# Tuning a nanobody against a DUF1844 protein

The target is a bacterial DUF1844 domain-containing protein.

Target sequence: MVEEKMSQSEMQFIQFVSMLSNSAMQHLGKFINPVTGKIEKSLEAAKATIDLLAMFKEKTKNNLTRREEETLNNSLANLQLNYADEAKREEEKPKGETKKSP

Starting nanobody, numbered sequentially along the chain: QVQLVESGGGLVQAGGSLRLSCAASGRTSSTYTIGWFRQAPGKEREIVGAIDLQGGFTYYADSVRGRVTISRDYAQNTVYLQMNSLKPEDTAVYYCAASTDLLFFFLSKASNYDYWGQGTQVTVSS

Predicted complex (target, then binder):
């Protein structure tokens, strides 16, 4: 008999954070969009998703398990670093070359 | 504990295609990432690509991007690596691996994977 240590609520929370994190990474051009099968980069969409996670962190303050809190904090830190790297790369591009996909 | 079994390796001519399978069994409900790795003689094991089993997001290494596709059959609990336009430099032992980490960020590091298959040889002749 196999026992799961994580509650269903905690698992669902972490799965939700993971899904948003992957969506942000997809918008940063790091992951392939599972619906289109293509890289569909958008720094605007990535920032919006990261800001949503940051709002989620604030709204859930003092109401998370240790695992939930660590997951959310680590995901945000990682995403913010990836965003900063990608934003700097876009800033260094010549204007008008490639800005976003149609 | 999870068992992974690769299949589909073999000899193929350059320009050809091959599909590898990774069948998972055991306590798979706690497995969230399947990664495909390869190791050529005298080289370090390297990521080929990975799939997030929750959302279906995929990643491919630059060396294979555009030539490989990872897909999943939920009913068979199997992940596939479709390889097209094969080159002699794709010759390697290919491994599937599974991670119990819910986060997909560290998909490229072999040390982040908890379960490994036995490997299957892919040989691409020129």

Every structure here, and every gain or loss in binding, is a computational estimate rather than a measurement.

## CDR2 and its polar partners

Q: What do the nanobody mutations D52N and F57I do? In the CDR2 loop, Asp52 hydrogen-bonds to target Asn22, while Phe57 rests against target Asn22, Ser23, Gln26, Phe31 and Pro34.

A: Predicted affinity decreases sharply, and no reliable binding pose emerges. The lost charge, the lost ring or both could be responsible. The starting design remains the incumbent, the best so far and the base for the next round.

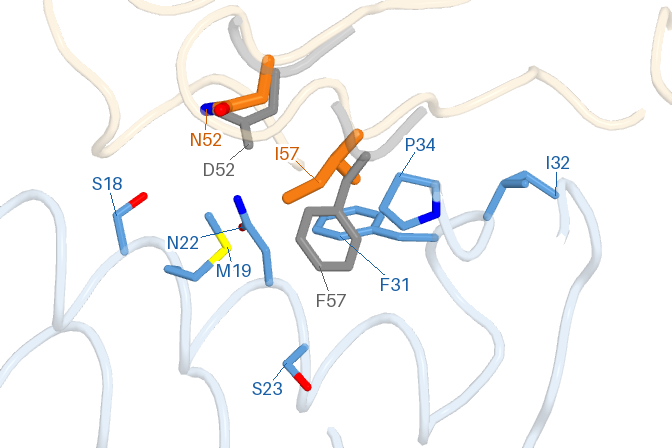
D52N and F57I overlaid on the earlier pose, with old side chains gray, new ones orange and target residues, including Asn22, Phe31 and Pro34, blue. Each close-up shows one of several predicted models, with close polar atoms joined by dashes; the text counts only contacts that most of the models share.

Q: How does D52Q fare alongside Q54H? The original CDR2 residues hydrogen-bond to target Asn22 and Gln15, respectively.

A: It comes out far behind in the prediction, with no dependable placement. Both replacements can form hydrogen bonds, so reach, geometry or charge may matter more than polarity alone.

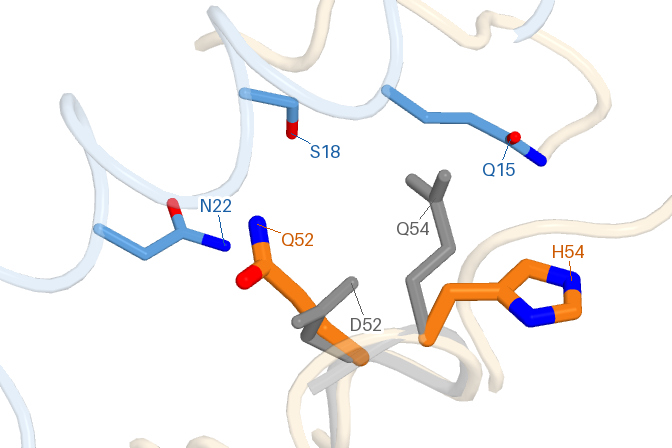
D52Q and Q54H overlaid on the earlier pose near target Gln15, Ser18 and Asn22.

## CDR3 against the helices

Q: What about L102F and F105I in CDR3? Leu102 touches target Met6, Ile14 and Gln15 and makes a backbone hydrogen bond to Ser18. Phe105 lies against target Ser21, Met25, Ser75, Asn78 and Leu79.

A: The pair is predicted to improve binding and becomes the incumbent. Phe102 keeps the old contacts and reaches target Met11. Ile105 holds on to target Ser21, Ser75 and Asn78, trading Met25 and Leu79 for Phe31.

Binder Phe106 now meets target Asn74 and Asn78, and binder Phe57 exchanges target Ser23 for Asn33. Binder Gln54 loses its hydrogen bond, and binder Phe104 leaves target Asn22. A smaller residue at 105 may let CDR3 settle differently, though neither mutation can be credited alone.

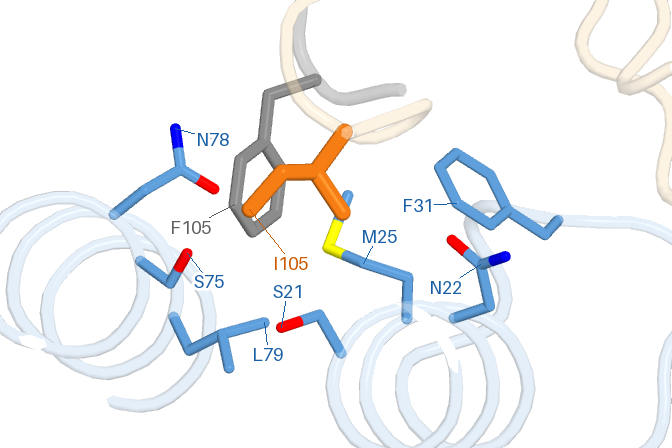
F105I among target Ser21, Met25, Phe31, Ser75, Asn78 and Leu79.

## Around target Asn22 and the Phe31 loop

Q: What happens with D52S and T58F? Asp52 bonds to target Asn22, and Thr58, also in CDR2, shares a backbone-to-backbone hydrogen bond with target Ile32.

A: By the model, this variant is much less likely to bind, and its pose is uncertain. Serine may be too short to replace aspartate, or the bulky ring may disturb the backbone pairing.

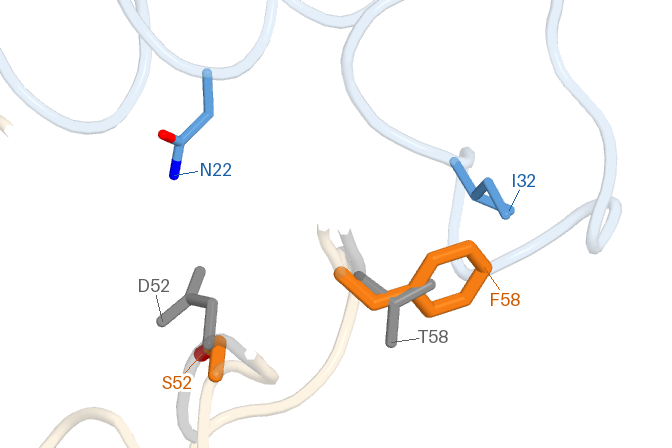
D52S and T58F overlaid on the earlier pose beside target Asn22 and Ile32.

Q: Suppose two rings become leucines, through F57L and F104L? Phe57 contacts target Asn22, Gln26, Phe31, Asn33 and Pro34, while Phe104 in CDR3 also leans on target Phe31.

A: Predicted affinity decreases steeply, leaving no convincing complex. Leucine is still hydrophobic, which suggests that at least one site benefits from a flat aromatic face.

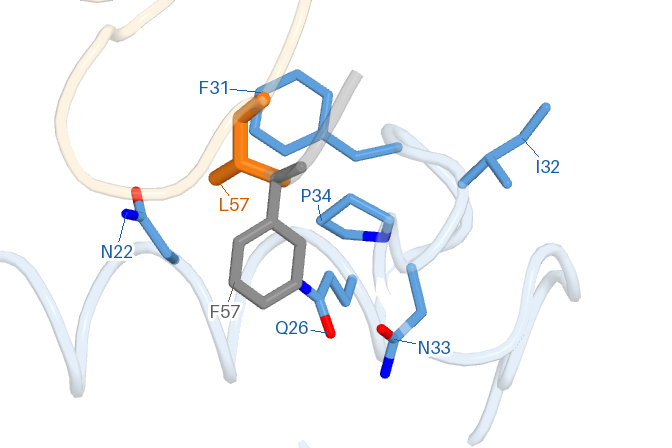
F57L near target Asn22, Gln26, Phe31 and Pro34.

Q: Where do F57I and I105F lead? Phe57 spans the target from Asn22 to the Phe31 loop, and Ile105 touches target Ser21, Phe31, Ser75 and Asn78.

A: The variant falls far behind in the prediction and cannot be placed with confidence. The starting design accommodates Phe105, so suspicion leans toward Ile57, although this round does not isolate it.

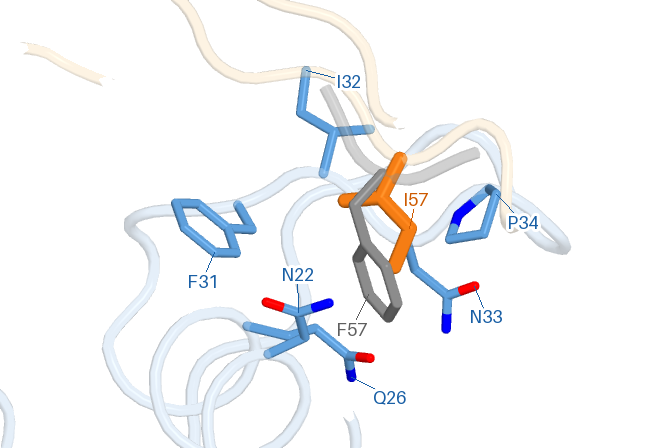
F57I overlaid on the earlier pose by target Asn22, Gln26, Phe31 and Pro34.

Q: What comes of pairing D52N with F102Y? Asp52 bonds to target Asn22. Phe102 covers target Met6, Met11, Ile14 and Gln15, with a backbone bond to Ser18.

A: These mutations are predicted to impair binding severely, and no trustworthy pose results. A second loss involving Asn52 hints that the carboxylate matters, but tyrosine's hydroxyl might also sit poorly on a largely nonpolar patch.

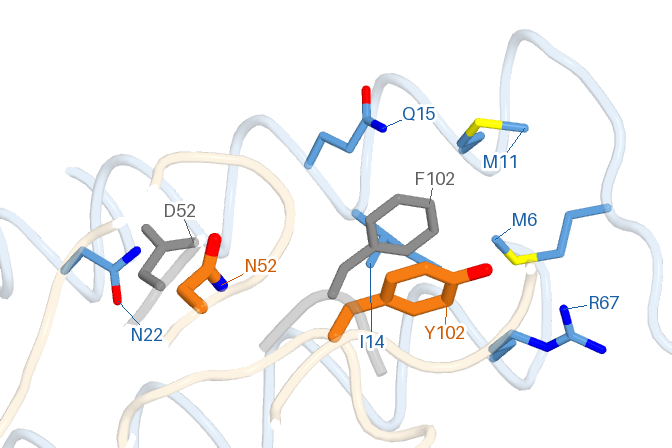
D52N and F102Y with target Met6, Met11, Ile14, Gln15, Asn22 and Arg67.

Q: How does CDR2 respond to D52L and G56L? Asp52 has its bond to target Asn22, whereas Gly56 only grazes target Pro34.

A: Binding becomes far less likely by the model, with no settled pose. Leucine's side chain cannot supply the hydrogen bond, and replacing glycine may strain the loop.

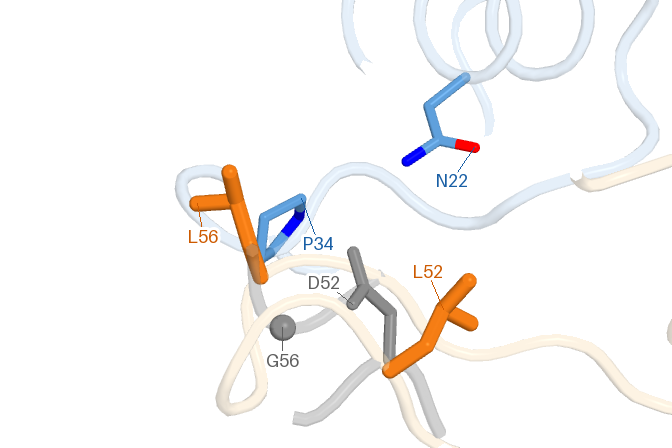
D52L and G56L overlaid on the earlier pose near target Asn22 and Pro34.

Q: What is the effect of F57S with T58N? Phe57 lies across target Asn22, Gln26 and the Phe31 loop, and Thr58 pairs its backbone with target Ile32.

A: A large decrease in predicted affinity follows, and the complex is unresolved. Asparagine could in principle keep a backbone bond, so losing the ring's broad surface is the likelier cause.

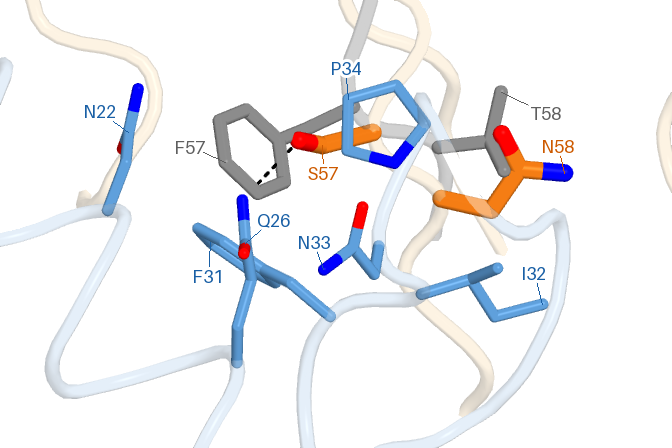
F57S and T58N beside target Asn22, Gln26, Phe31, Ile32 and Pro34.

Q: And F57H with F102M? Phe57 touches target Asn22, Gln26, Phe31, Asn33 and Pro34, while Phe102 sits on target Met6, Met11, Ile14 and Gln15.

A: This variant comes out far ahead in the prediction and takes over as incumbent. His57 stays against target Asn22, Phe31 and Pro34 and now hydrogen-bonds to Gln26. Met102 gives up target Met6 and Met11 but keeps Ile14, Gln15 and the backbone bond to Ser18. Binder Ile105 gains target Leu79.

Histidine plausibly suits this mixed surface by offering both a flat ring and polar nitrogens. Its contribution cannot be separated from that of the flexible methionine.

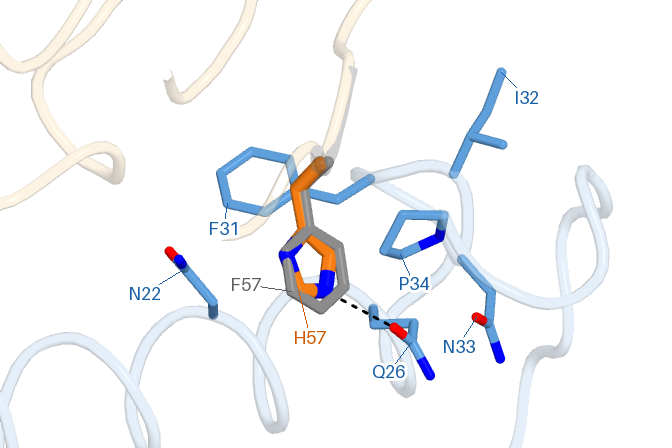
F57H among target Asn22, Gln26, Phe31 and Pro34.

## CDR3 near target Asn74 and Asn78

Q: What do F106L and L107V bring? In CDR3, Phe106 lies on target Asn74 and Asn78, and Leu107 touches target Phe31.

A: Predicted affinity decreases greatly. Val107 still reaches target Phe31, but Leu106 merely brushes target Asn78. Binder Leu103 and Ile105 lose target Val17 and Leu79, respectively, although His57 gains packing against target Gln26. The smaller side chains seem to loosen CDR3's fit along the helices.

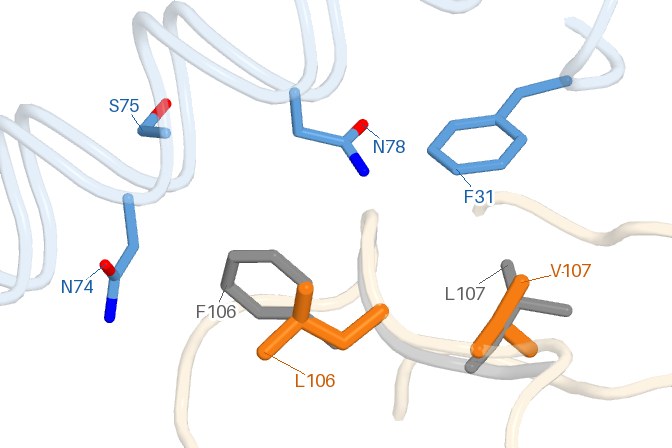
F106L and L107V with target Phe31, Asn74, Ser75 and Asn78.

Q: What if the ring moves one position, through I105F and F106A? In the incumbent, Ile105 nestles among target Ser21, Met25, Phe31, Ser75, Asn78 and Leu79, while Phe106 covers target Asn74 and Asn78.

A: The design lands far behind in the prediction, without a credible pose. Alanine offers little surface, and a ring next door apparently does not compensate.

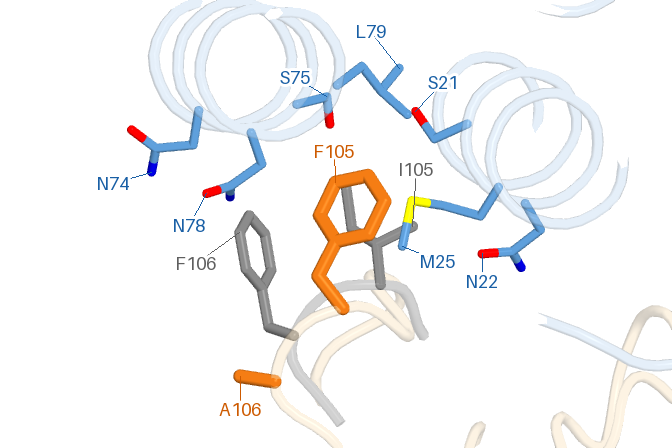
I105F and F106A near target Ser21, Met25, Asn74, Asn78 and Leu79.

Q: How do G56D and F106T play out? Gly56 skims target Pro34, and Phe106 rests on target Asn74 and Asn78.

A: They are predicted to impair binding heavily, and the placement is unreliable. Threonine may be too small to cover both asparagines, while aspartate adds charge and restricts the CDR2 backbone.

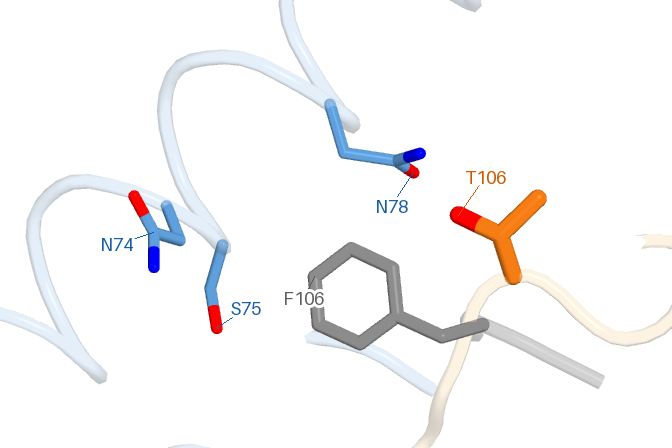
F106T overlaid on the earlier pose by target Asn74, Ser75 and Asn78.

## Both loops around target Phe31 and Pro34

Q: What follows from G56N and F104M? Gly56 has a glancing contact with target Pro34, and Phe104 presses on target Phe31.

A: The model makes this variant much less likely to bind and offers no firm pose. Glycine's flexibility, the contact between aromatic rings or both may be missed.

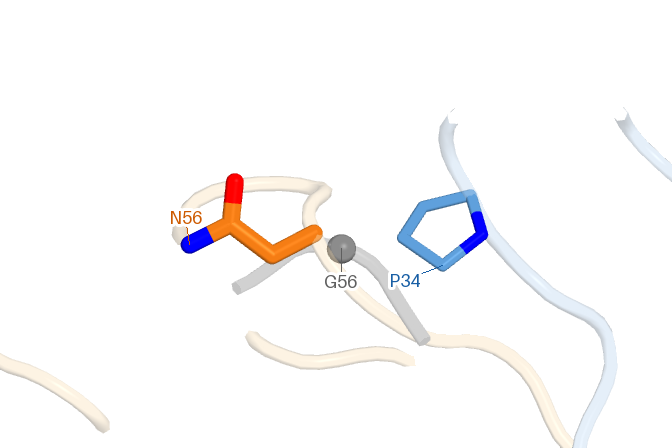
G56N overlaid on the earlier pose next to target Pro34.

Q: How about Y59F with F104R? Tyr59 in CDR2 and Phe104 in CDR3 both contact target Phe31.

A: Predicted affinity drops a long way, with no clear bound arrangement. Placing charged arginine beside a hydrophobic ring looks the more disruptive change, though the missing tyrosine hydroxyl could contribute.

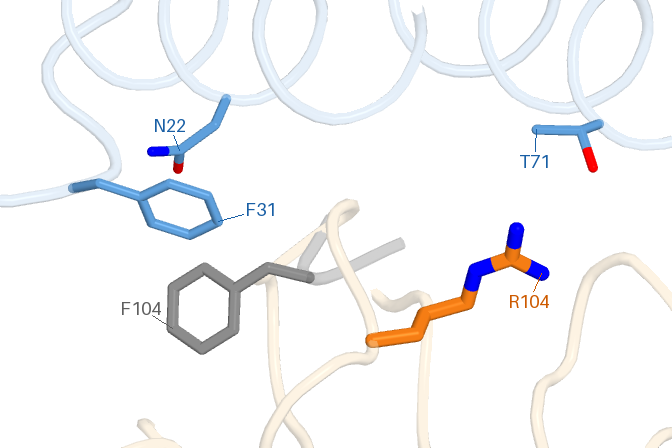
F104R near target Asn22, Phe31 and Thr71.

Q: What do T58S and F104L do together? Thr58 makes the backbone bond to target Ile32, and Phe104 meets target Phe31.

A: The pair comes out far behind in the prediction. Both contacts survive, and His57 adds packing on target Gln26, but binder Leu103, Ile105 and Leu107 lose target Val17, Leu79 and Phe31, respectively. Phe104 may therefore help shape the rest of CDR3.

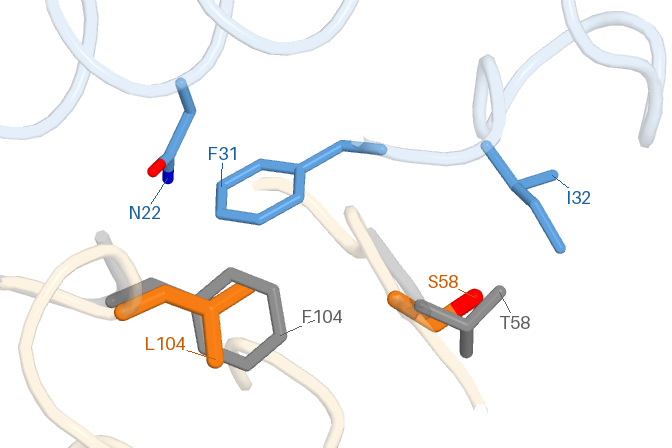
T58S and F104L beside target Asn22, Phe31 and Ile32.

Q: What happens with G56L and H57W? Gly56 lightly touches target Pro34. His57 sits against target Asn22, Phe31 and Pro34 and bonds to Gln26.

A: Binding is predicted to be strongly impaired, so the incumbent stays. Leu56 contacts target Pro34, Trp57 touches all of histidine's partners, and binder Asp62 gains a salt bridge to target Arg89. However, the hydrogen bonds to target Gln26 and Asn22 both disappear. The added bulk may displace polar contacts that are worth more than the new packing.

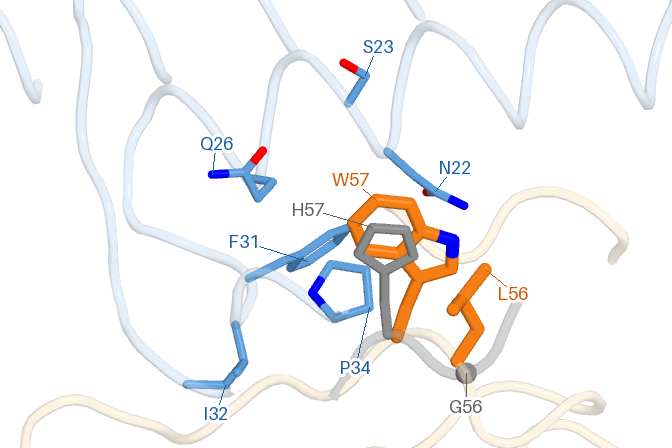
G56L and H57W among target Asn22, Gln26, Phe31 and Pro34.

## What this target wants

The best design carries F57H, L102M and F105I. It comes out far ahead of the start in the prediction, with moderate confidence in its modelled interface.

Final sequence: QVQLVESGGGLVQAGGSLRLSCAASGRTSSTYTIGWFRQAPGKEREIVGAIDLQGGHTYYADSVRGRVTISRDYAQNTVYLQMNSLKPEDTAVYYCAASTDMLFIFLSKASNYDYWGQGTQVTVSS

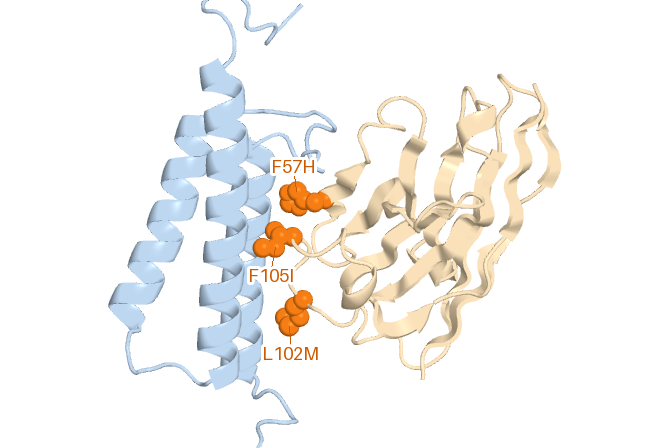
The whole final complex, with the target pale blue, the binder pale orange and side chains that differ from the start as orange spheres.

Every round changes two residues, so preferences at single positions are inferences. In CDR2, the predictions favor Asp52 bonding to target Asn22 and a modest ring at 57, especially histidine bonding to target Gln26. They also favor keeping flexible Gly56 and the backbone pairing of Thr58 with target Ile32. Binder Tyr59, Phe104 and Leu107 give target Phe31 aromatic and hydrophobic company.

Along the helices, the predictions favor a hydrophobic CDR3: Met102 by target Ile14, Leu103 by target Val17, compact Ile105 between target Met25 and Leu79, and broad Phe106 across target Asn74 and Asn78. They argue against replacing Asp52 or Gly56, putting a nonaromatic residue or tryptophan at 57, and removing the rings at 104 and 106.